Side-chain replacements in a nanobody against S23 ribosomal protein

The target is the S23 ribosomal protein from Candidatus Uhrbacteria, or possibly one domain of it.

Target sequence: MTQLSNASFSAPPQDSELSILLDIKDSYLLWHSFLIHLPRLSRYTLGAKIDNLFTEILELALTAKFTRREEKKIFLETLSRKLDQLKFFITLLWEVKGIDAGKHGQISEKLGTIGRRLGGWIQNISKQLQ

The site takes in the target's N-terminal loop and the helical surface beyond it. The binder is a nanobody (VHH).

Starting design: QVQLQESGGGLVQAGGSLRLSCAASGRTSSLLSMGWFRQAPGTEREFVAAIRILSEFIYYADSVKGRFTISIDKAKNTVYLQMNSLKPEDTAVYYCAATKSDSWSEDSVYWGQGTQVTVSS

Predicted starting complex, target first:
């Protein structure tokens, strides 16, 4: 199989705000597949907390998408803070053996990507408001 | 490494239908999306359809909306392209593609070898 470096092709349509929203949604779907197999001790405690943070993050991303540009930053900064909390609790779940290292790695990689894209979104809005 | 195996190409009359399949194998767990591109002689390889594997969110090129349907069997890591109401301008080599990146950058895209679709008038 040949990977076409620098080959000319038309790419799928891109919408950066939609892409971040889909990344968060994909991350939740992956998380949900872990949640249904969590030990009972973790499922209704730490698992529930993580699930709430995920849905709050998704809610904030939706709100930011449909909010005026000058008002988006507040929602995105709140999202960023909750994303950091989510990363912390995902790691804590791994430390108490609620998920294995493979699962932890998969979800952490996705959350890292979201963080980098979110940082870019916040920076872009900050430049436009100057 | 990801390997893509396409099937289902062929010759069909205008107005007809054809179904393409693409099975992904190898290190597929990091893939974000799979899809289809096509290339007619003397043209740039152009996007046709793509699907995000987890959410099954779908993108179509404007030229195929309403005629083509992409779907996925996650258990088999296999994507399908149902092509209906085919036109002579749909004649091309169809390439399966898979990517780890929403940007579809060249270093993140895996390609199949292609399958010929020929639509006669």
């Amino acid at each position: 199989m040949t990977q076409l470096s620098n080959a000319s092709f038309s790419a799928p349509p891109q919408d950066s705000e939609l892409s971040i929203l889909l990344d968060i949604k994909d991350s939740y779907l992956l998380w949900h597949s872990f949640l249904i197999h969590l030990p009972r001790l973790s499922r209704y405690t730490l698992g529930a907390k993580i699930d709430n943070l995920f849905t709050e993050i998704l809610e904030l991303a939706l709100t930011a998408k449909f909010t005026r540009r000058e008002e988006k930053k507040i929602f995105l900064e709140t999202l960023s803070r909750k994303l950091d909390q989510l990363k912390f609790f995902i790691t804590l779940l791994w430390e108490v053996k609620g998920i294995d290292a493979g699962k932890h790695g998969q979800i952490s990689e996705k959350l890292g990507t979201i963080g980098r894209r979110l940082g870019g979104w916040i920076q872009n809005i900050s430049k436009q408001l100057q | 490494q990801v390997q893509l195996q396409e099937s289902g190409g062929g010759l069909v009359q205008a107005g007809g239908s054809l179904r393409l399949s693409c099975a992904a194998s190898g290190r597929t767990s990091s893939l974000l999306s799979m899809g289809w591109f096509r290339q007619a002689p003397g043209t740039e390889r152009e996007f046709v359809a793509a699907i995000r594997i987890l959410s099954e969110f779908i993108y179509y090129a404007d030229s195929v909306k309403g005629r083509f349907t992409i779907s996925i069997d996650k258990a088999k890591n296999t994507v399908y392209l149902q092509m209906n109401s085919l036109k002579p301008e749909d004649t091309a080599v169809y390439y399966c593609a898979a990517t780890k990146s929403d940007s579809w950058s060249e270093d993140s895209v895996y390609w199949g070898q292609g399958t010929q679709v020929t639509v006669s008038s």

Numbering runs sequentially along each chain rather than by an antibody scheme. At the start, binder framework residues Phe37, Glu44, Arg45, Phe47 and Trp111 hold the target loop around Phe9 to Pro13. CDR2 lies against the target helix from Leu18 to Asp26, and CDR3 touches both loop and helix. All structures and outcomes here are computed, so statements about binding describe how good an interface looks in prediction, with no experiment behind them.

Each step modifies the working design, the best so far, which is initially the starting design.

Step 1. F57M/V109H is predicted to bind far worse. Binder Phe57, in CDR2, packs against target Leu18 and Leu22, while Val109, in CDR3, has no steady partner. The variant cannot be placed reliably on the target. Losing the ring over the leucines is a plausible cause, but the two replacements cannot be judged separately, and neither is kept.

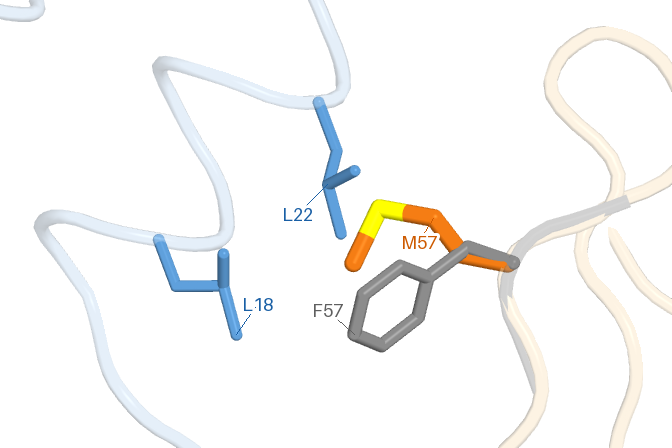
F57M overlaid on the earlier design's pose, with the old side chain in gray, the new one in orange, and target Leu18 and Leu22 in blue. In every panel, a dashed line is a polar contact in that particular model; the text counts only contacts that most of the models share.

Step 2. R52Y/S103A is predicted to destabilize the complex severely. Arg52, in CDR2, forms salt bridges with target Asp23 and Asp26 and rests on Leu22, though it also lies near the like-charged target Arg117. Ser103, in CDR3, hydrogen-bonds to target Gln14 through its backbone, which alanine retains. That makes the lost charge the likelier cause, although there is no dependable pose to check. Both replacements are dropped.

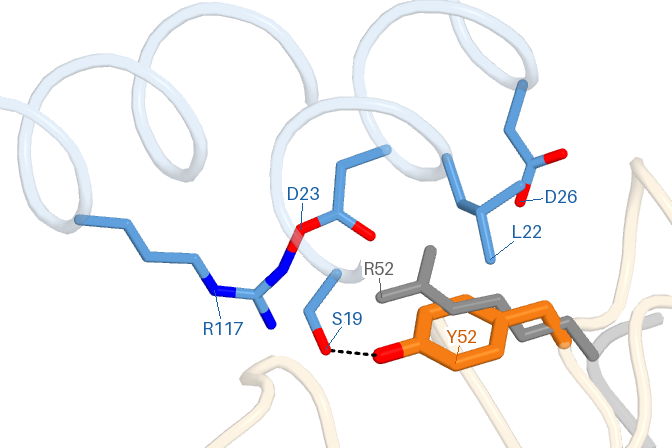
R52Y among target Ser19, Leu22, Asp23, Asp26 and Arg117.

Step 3. With L54K, the nanobody is predicted to bind much worse. Leu54, in CDR2, lies against target Asp26, so a lysine might seem to offer a salt bridge, yet no convincing binding mode emerges. The nearby target Leu29, Leu30 and Lys110 may make this a poor place for a positive charge. Leucine stays.

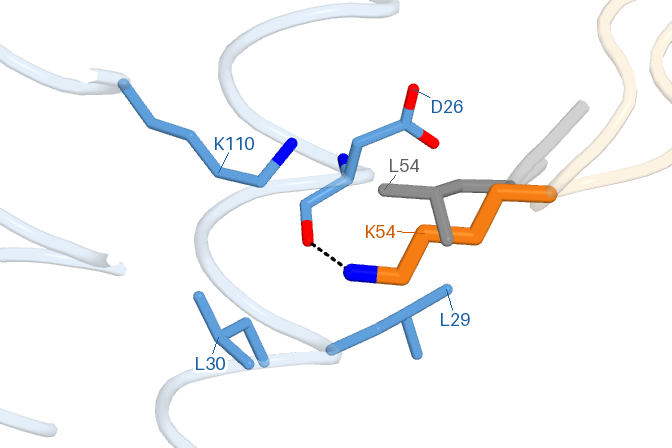
L54K beside target Asp26, Leu29, Leu30 and Lys110.

Step 4. F57Y/E106A is predicted to stabilize the complex. Binder Tyr57 covers target Leu18 and Leu22 as phenylalanine does, while adding a hydroxyl. In CDR3, Glu106 touches target Leu4 and Asn6, and the shorter, uncharged Ala106 reaches only Asn6. These contacts do not explain the gain, and neither replacement can be credited alone. Both enter the working design.

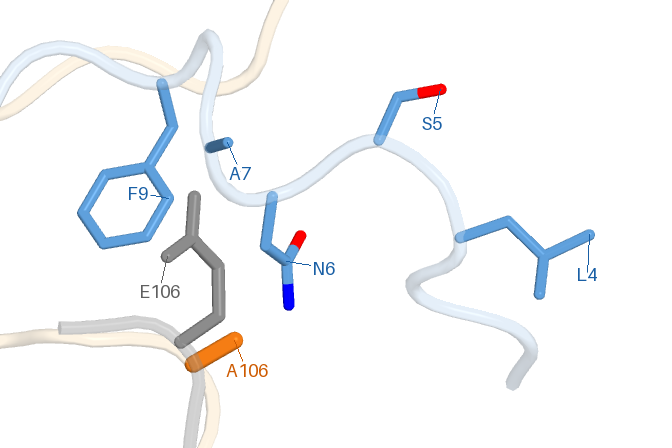
E106A next to target Leu4, Ser5, Asn6, Ala7 and Phe9.

Step 5. The L32H/Y57I variant is predicted to bind worse. Leu32, in CDR1, only grazes target Asp26 and Lys110, whereas His32 hydrogen-bonds to target Asp23. Binder Ile57, however, keeps target Leu22 but loses Leu18, and binder Ser55 gives up its packing on target Lys25 and its backbone hydrogen bond to Asp26. A looser CDR2 may outweigh the new bond. The pair is discarded.

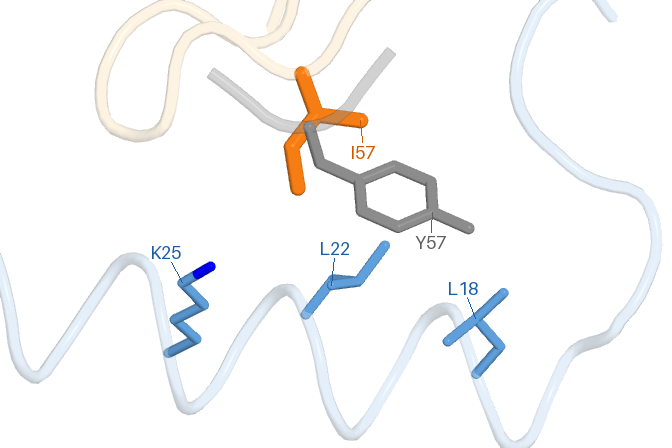
Y57I with target Leu18, Leu22 and Lys25.

Step 6. For R52K/A106L, the prediction is a strongly destabilized complex. In the working design, binder Arg52 hydrogen-bonds to the backbone of target Leu22 as well as bridging the aspartates. Lysine preserves the charge but lacks arginine's broad, forked set of donors. Leucine, meanwhile, adds bulk where binder Ala106 meets target Asn6. With the variant's placement uncertain, either could be responsible, and neither is retained.

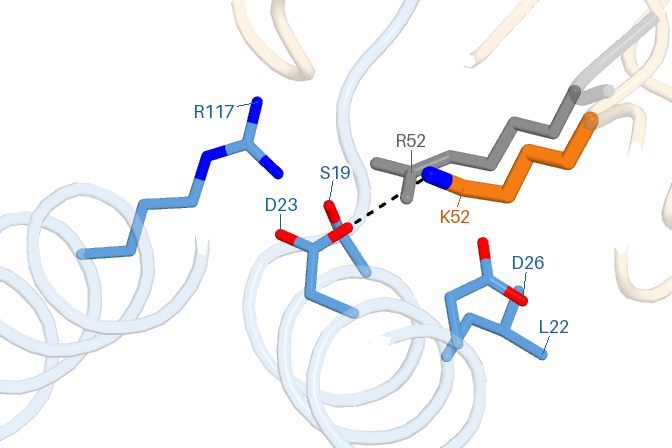
R52K near target Leu22, Asp23, Asp26 and Arg117.

Step 7. R52F on its own is predicted to bind far worse. A phenyl ring could in principle still cover target Leu22, but it can neither bond to that residue's backbone nor pair with Asp23 and Asp26. No reliable complex is found. This step isolates binder position 52 and suggests that its polar interactions matter, so arginine remains.

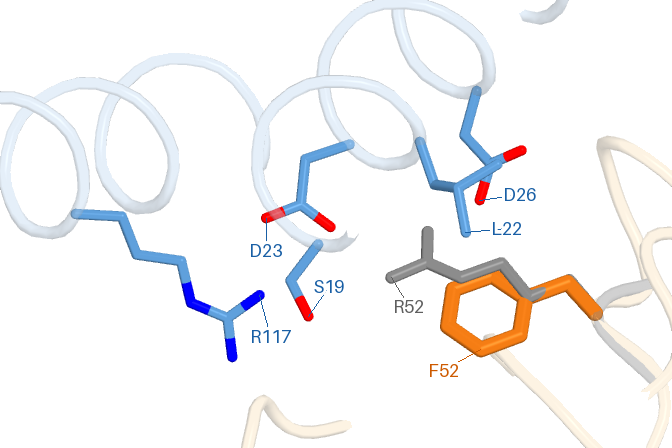
R52F superimposed on the earlier design's pose, with target Leu22, Asp23 and Asp26.

Step 8. Together, S29T/R52L are predicted to destabilize the complex greatly. Ser29, in CDR1, makes only glancing contact with target Gln106, while leucine at binder position 52 removes the charged partner of Asp23 and Asp26. The new contacts cannot be trusted, but step 7 suggests that losing arginine is enough to account for the result. The working design is unchanged.

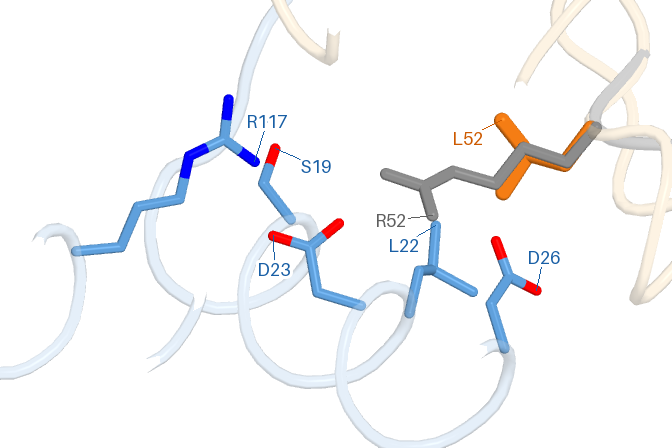
R52L laid onto the earlier design's pose, near target Ser19, Leu22, Asp23 and Asp26.

Step 9. L54V/Y57F is predicted to bind much worse. Binder Val54 keeps target Asp26 and adds Leu29, Phe57 still covers target Leu18 and Leu22, and binder Arg45 gains contact with target Leu4. Nothing in these contacts accounts for so large a drop. Valine's branching near the backbone or the missing tyrosine hydroxyl may matter, but the step separates neither. Leu54 and Tyr57 stay in the binder.

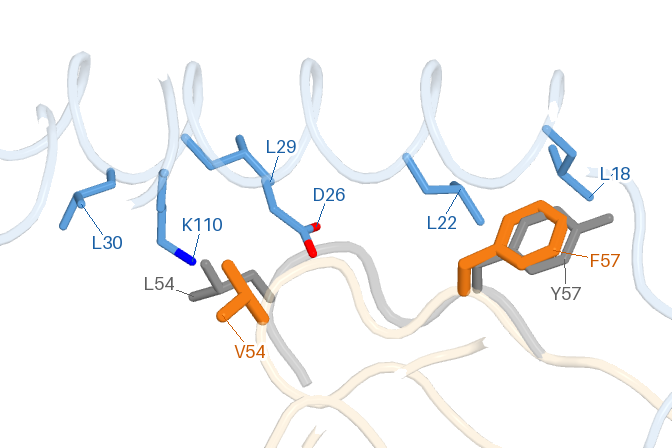
L54V/Y57F with target Leu18, Leu22, Asp26, Leu29, Leu30 and Lys110.

Step 10. Y57N is predicted to destabilize the complex sharply and is not kept. The binder's tyrosine offers a broad, flat face to target Leu18 and Leu22. Asparagine is short and polar, probably a poor cover for this hydrophobic patch, and the variant settles into no clear pose.

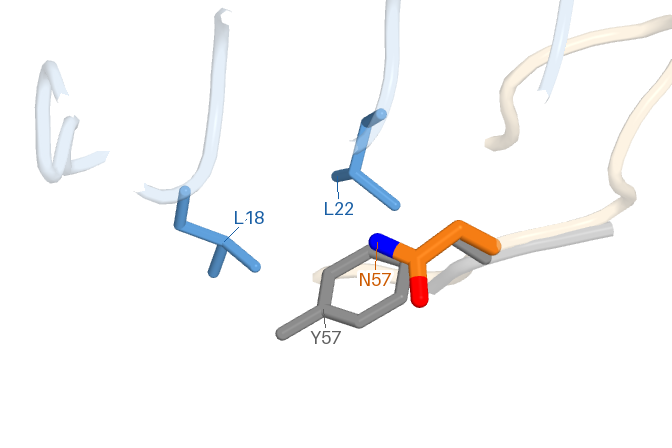
Y57N opposite target Leu18 and Leu22.

Step 11. With Y57R, predicted binding is again far worse. Arginine has the length that asparagine lacks, but it puts a flexible, charged side chain where the ring meets target Leu18 and Leu22. The binding mode is left uncertain. Reach alone appears insufficient, and tyrosine stays.

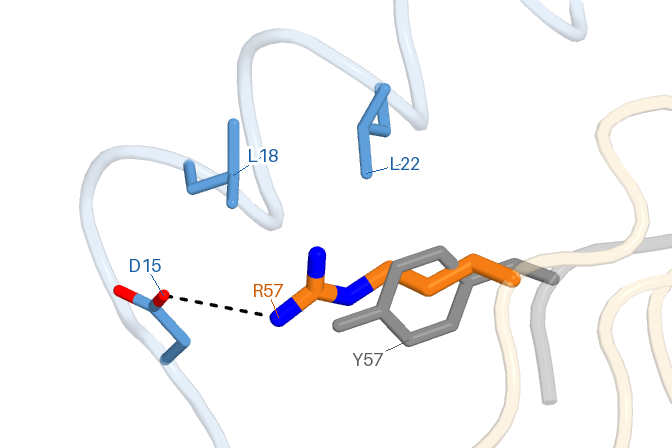
Y57R with target Asp15, Leu18 and Leu22.

Step 12. R52H is predicted to destabilize the complex severely. Histidine can form hydrogen bonds, but it is shorter than arginine and mostly neutral, so it probably cannot bridge target Asp23 and Asp26 while reaching the Leu22 backbone. Like the earlier variants at this position, it has no trustworthy pose and is set aside.

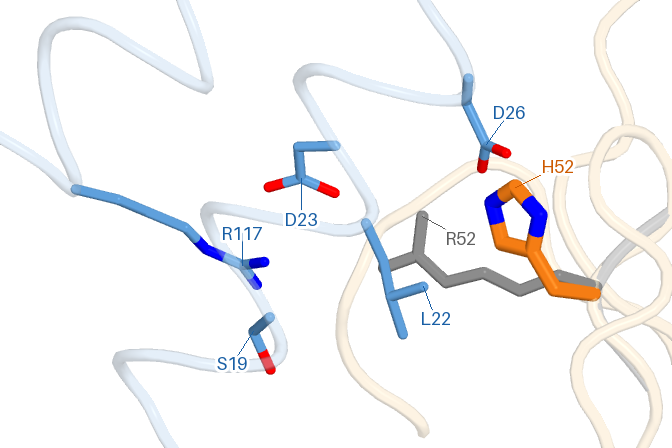
R52H overlaid on the earlier design's pose, with target Leu22, Asp23, Asp26 and Arg117.

Step 13. The Y57W variant is predicted to bind worse. Binder Trp57 still lies on target Leu18 and Leu22, and the loss is smaller than with asparagine or arginine, consistent with a preference for an aromatic ring. The contacts do not show why tyrosine does better, though the larger indole may fit less neatly. Tyrosine is retained.

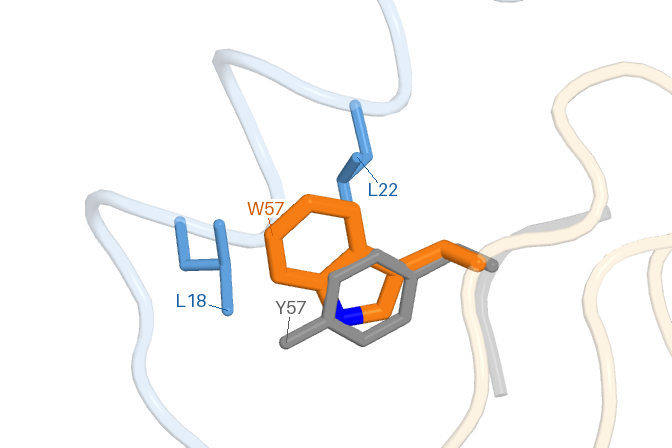
Y57W against target Leu18 and Leu22.

Step 14. D102F is predicted to bind better. Asp102, in CDR3, has a hydrogen bond to target Ser19 and a salt bridge with Arg117. Phe102 trades these for packing against target Asp23, Lys110, Thr113 and Ile114. Elsewhere, binder Leu32 now rests on target Lys110, binder Leu54 on target Leu30, and binder Val109 on target Phe9. Burying a ring against isoleucine and the carbon portions of its neighbours plausibly pays more than the lost polar bonds, which must compete with water. The replacement joins the working design.

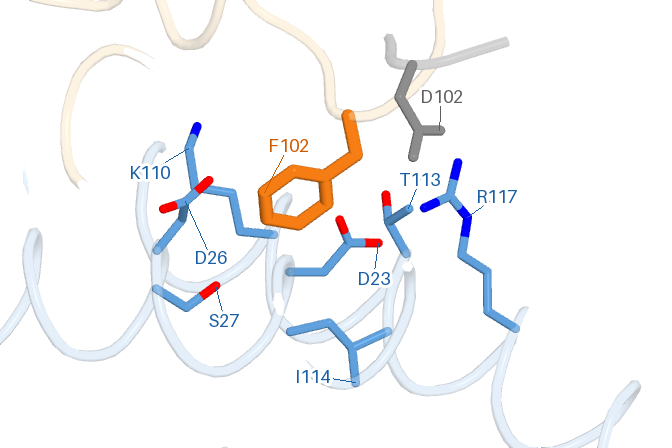
D102F among target Asp23, Lys110, Thr113, Ile114 and Arg117.

Step 15. Y57N/S105Y is predicted to destabilize the complex strongly. Binder Tyr57 now packs only on target Leu22, and Ser105, in CDR3, just brushes target Phe9. The variant cannot be positioned with confidence. Asparagine alone causes a large loss in step 10, so little can be concluded about Tyr105. Neither replacement is carried forward.

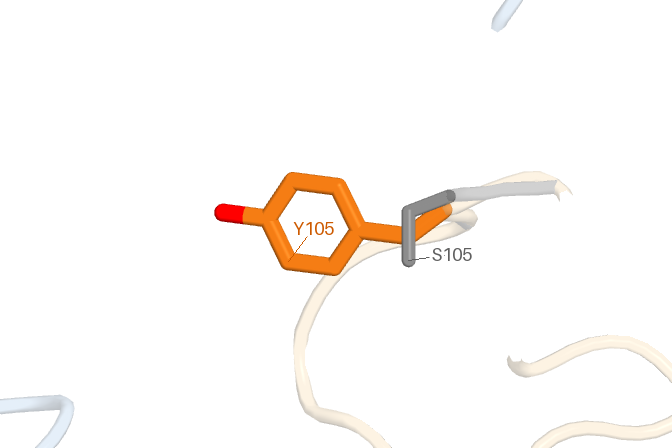
S105Y laid onto the earlier design's pose, with no target residue close enough to be drawn.

The best design overall comes from step 14 and carries F57Y/D102F/E106A. It is predicted to bind better than the starting design, with moderate confidence in the modelled interface.

Final design: QVQLQESGGGLVQAGGSLRLSCAASGRTSSLLSMGWFRQAPGTEREFVAAIRILSEYIYYADSVKGRFTISIDKAKNTVYLQMNSLKPEDTAVYYCAATKSFSWSADSVYWGQGTQVTVSS

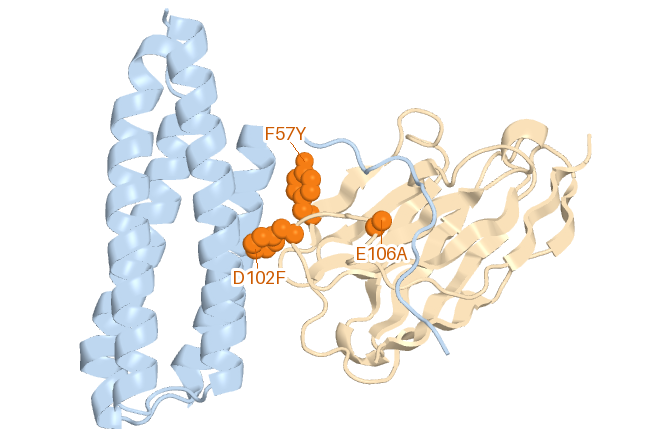
The whole final complex, with the target in pale blue, the binder in pale orange and the F57Y/D102F/E106A side chains as orange spheres.

For this target, the predictions favor a binder that holds both the N-terminal loop and the helical surface. Binder Phe37, Phe47, Trp104, Val109 and Trp111 supply nonpolar surface around target Phe9, Pro12 and Pro13, while binder Glu44, Arg45 and Phe47 hydrogen-bond with target Ser10. These roles rest on modelled contacts, since none of these positions is replaced alone.

On the helices, the clearest preference is for arginine at binder position 52, paired with target Asp23 and Asp26. Position 57 favors an aromatic ring over target Leu22, with tyrosine in the best designs. Position 54 does best with leucine, beside target Asp26, Leu29 and Leu30. Position 102 favors phenylalanine over aspartate, against target Lys110, Thr113 and Ile114, the only gain traced to a single replacement. Alanine is accommodated at position 106, though its own contribution is unresolved.

The predictions argue against giving up binder Arg52, placing lysine at position 54, or putting asparagine, arginine or, less severely, tryptophan at position 57. They also caution against judging by contacts alone: a variant can add a hydrogen bond or extra packing and be predicted to bind worse, while one that trades a salt bridge for a well-placed ring can be predicted to bind better.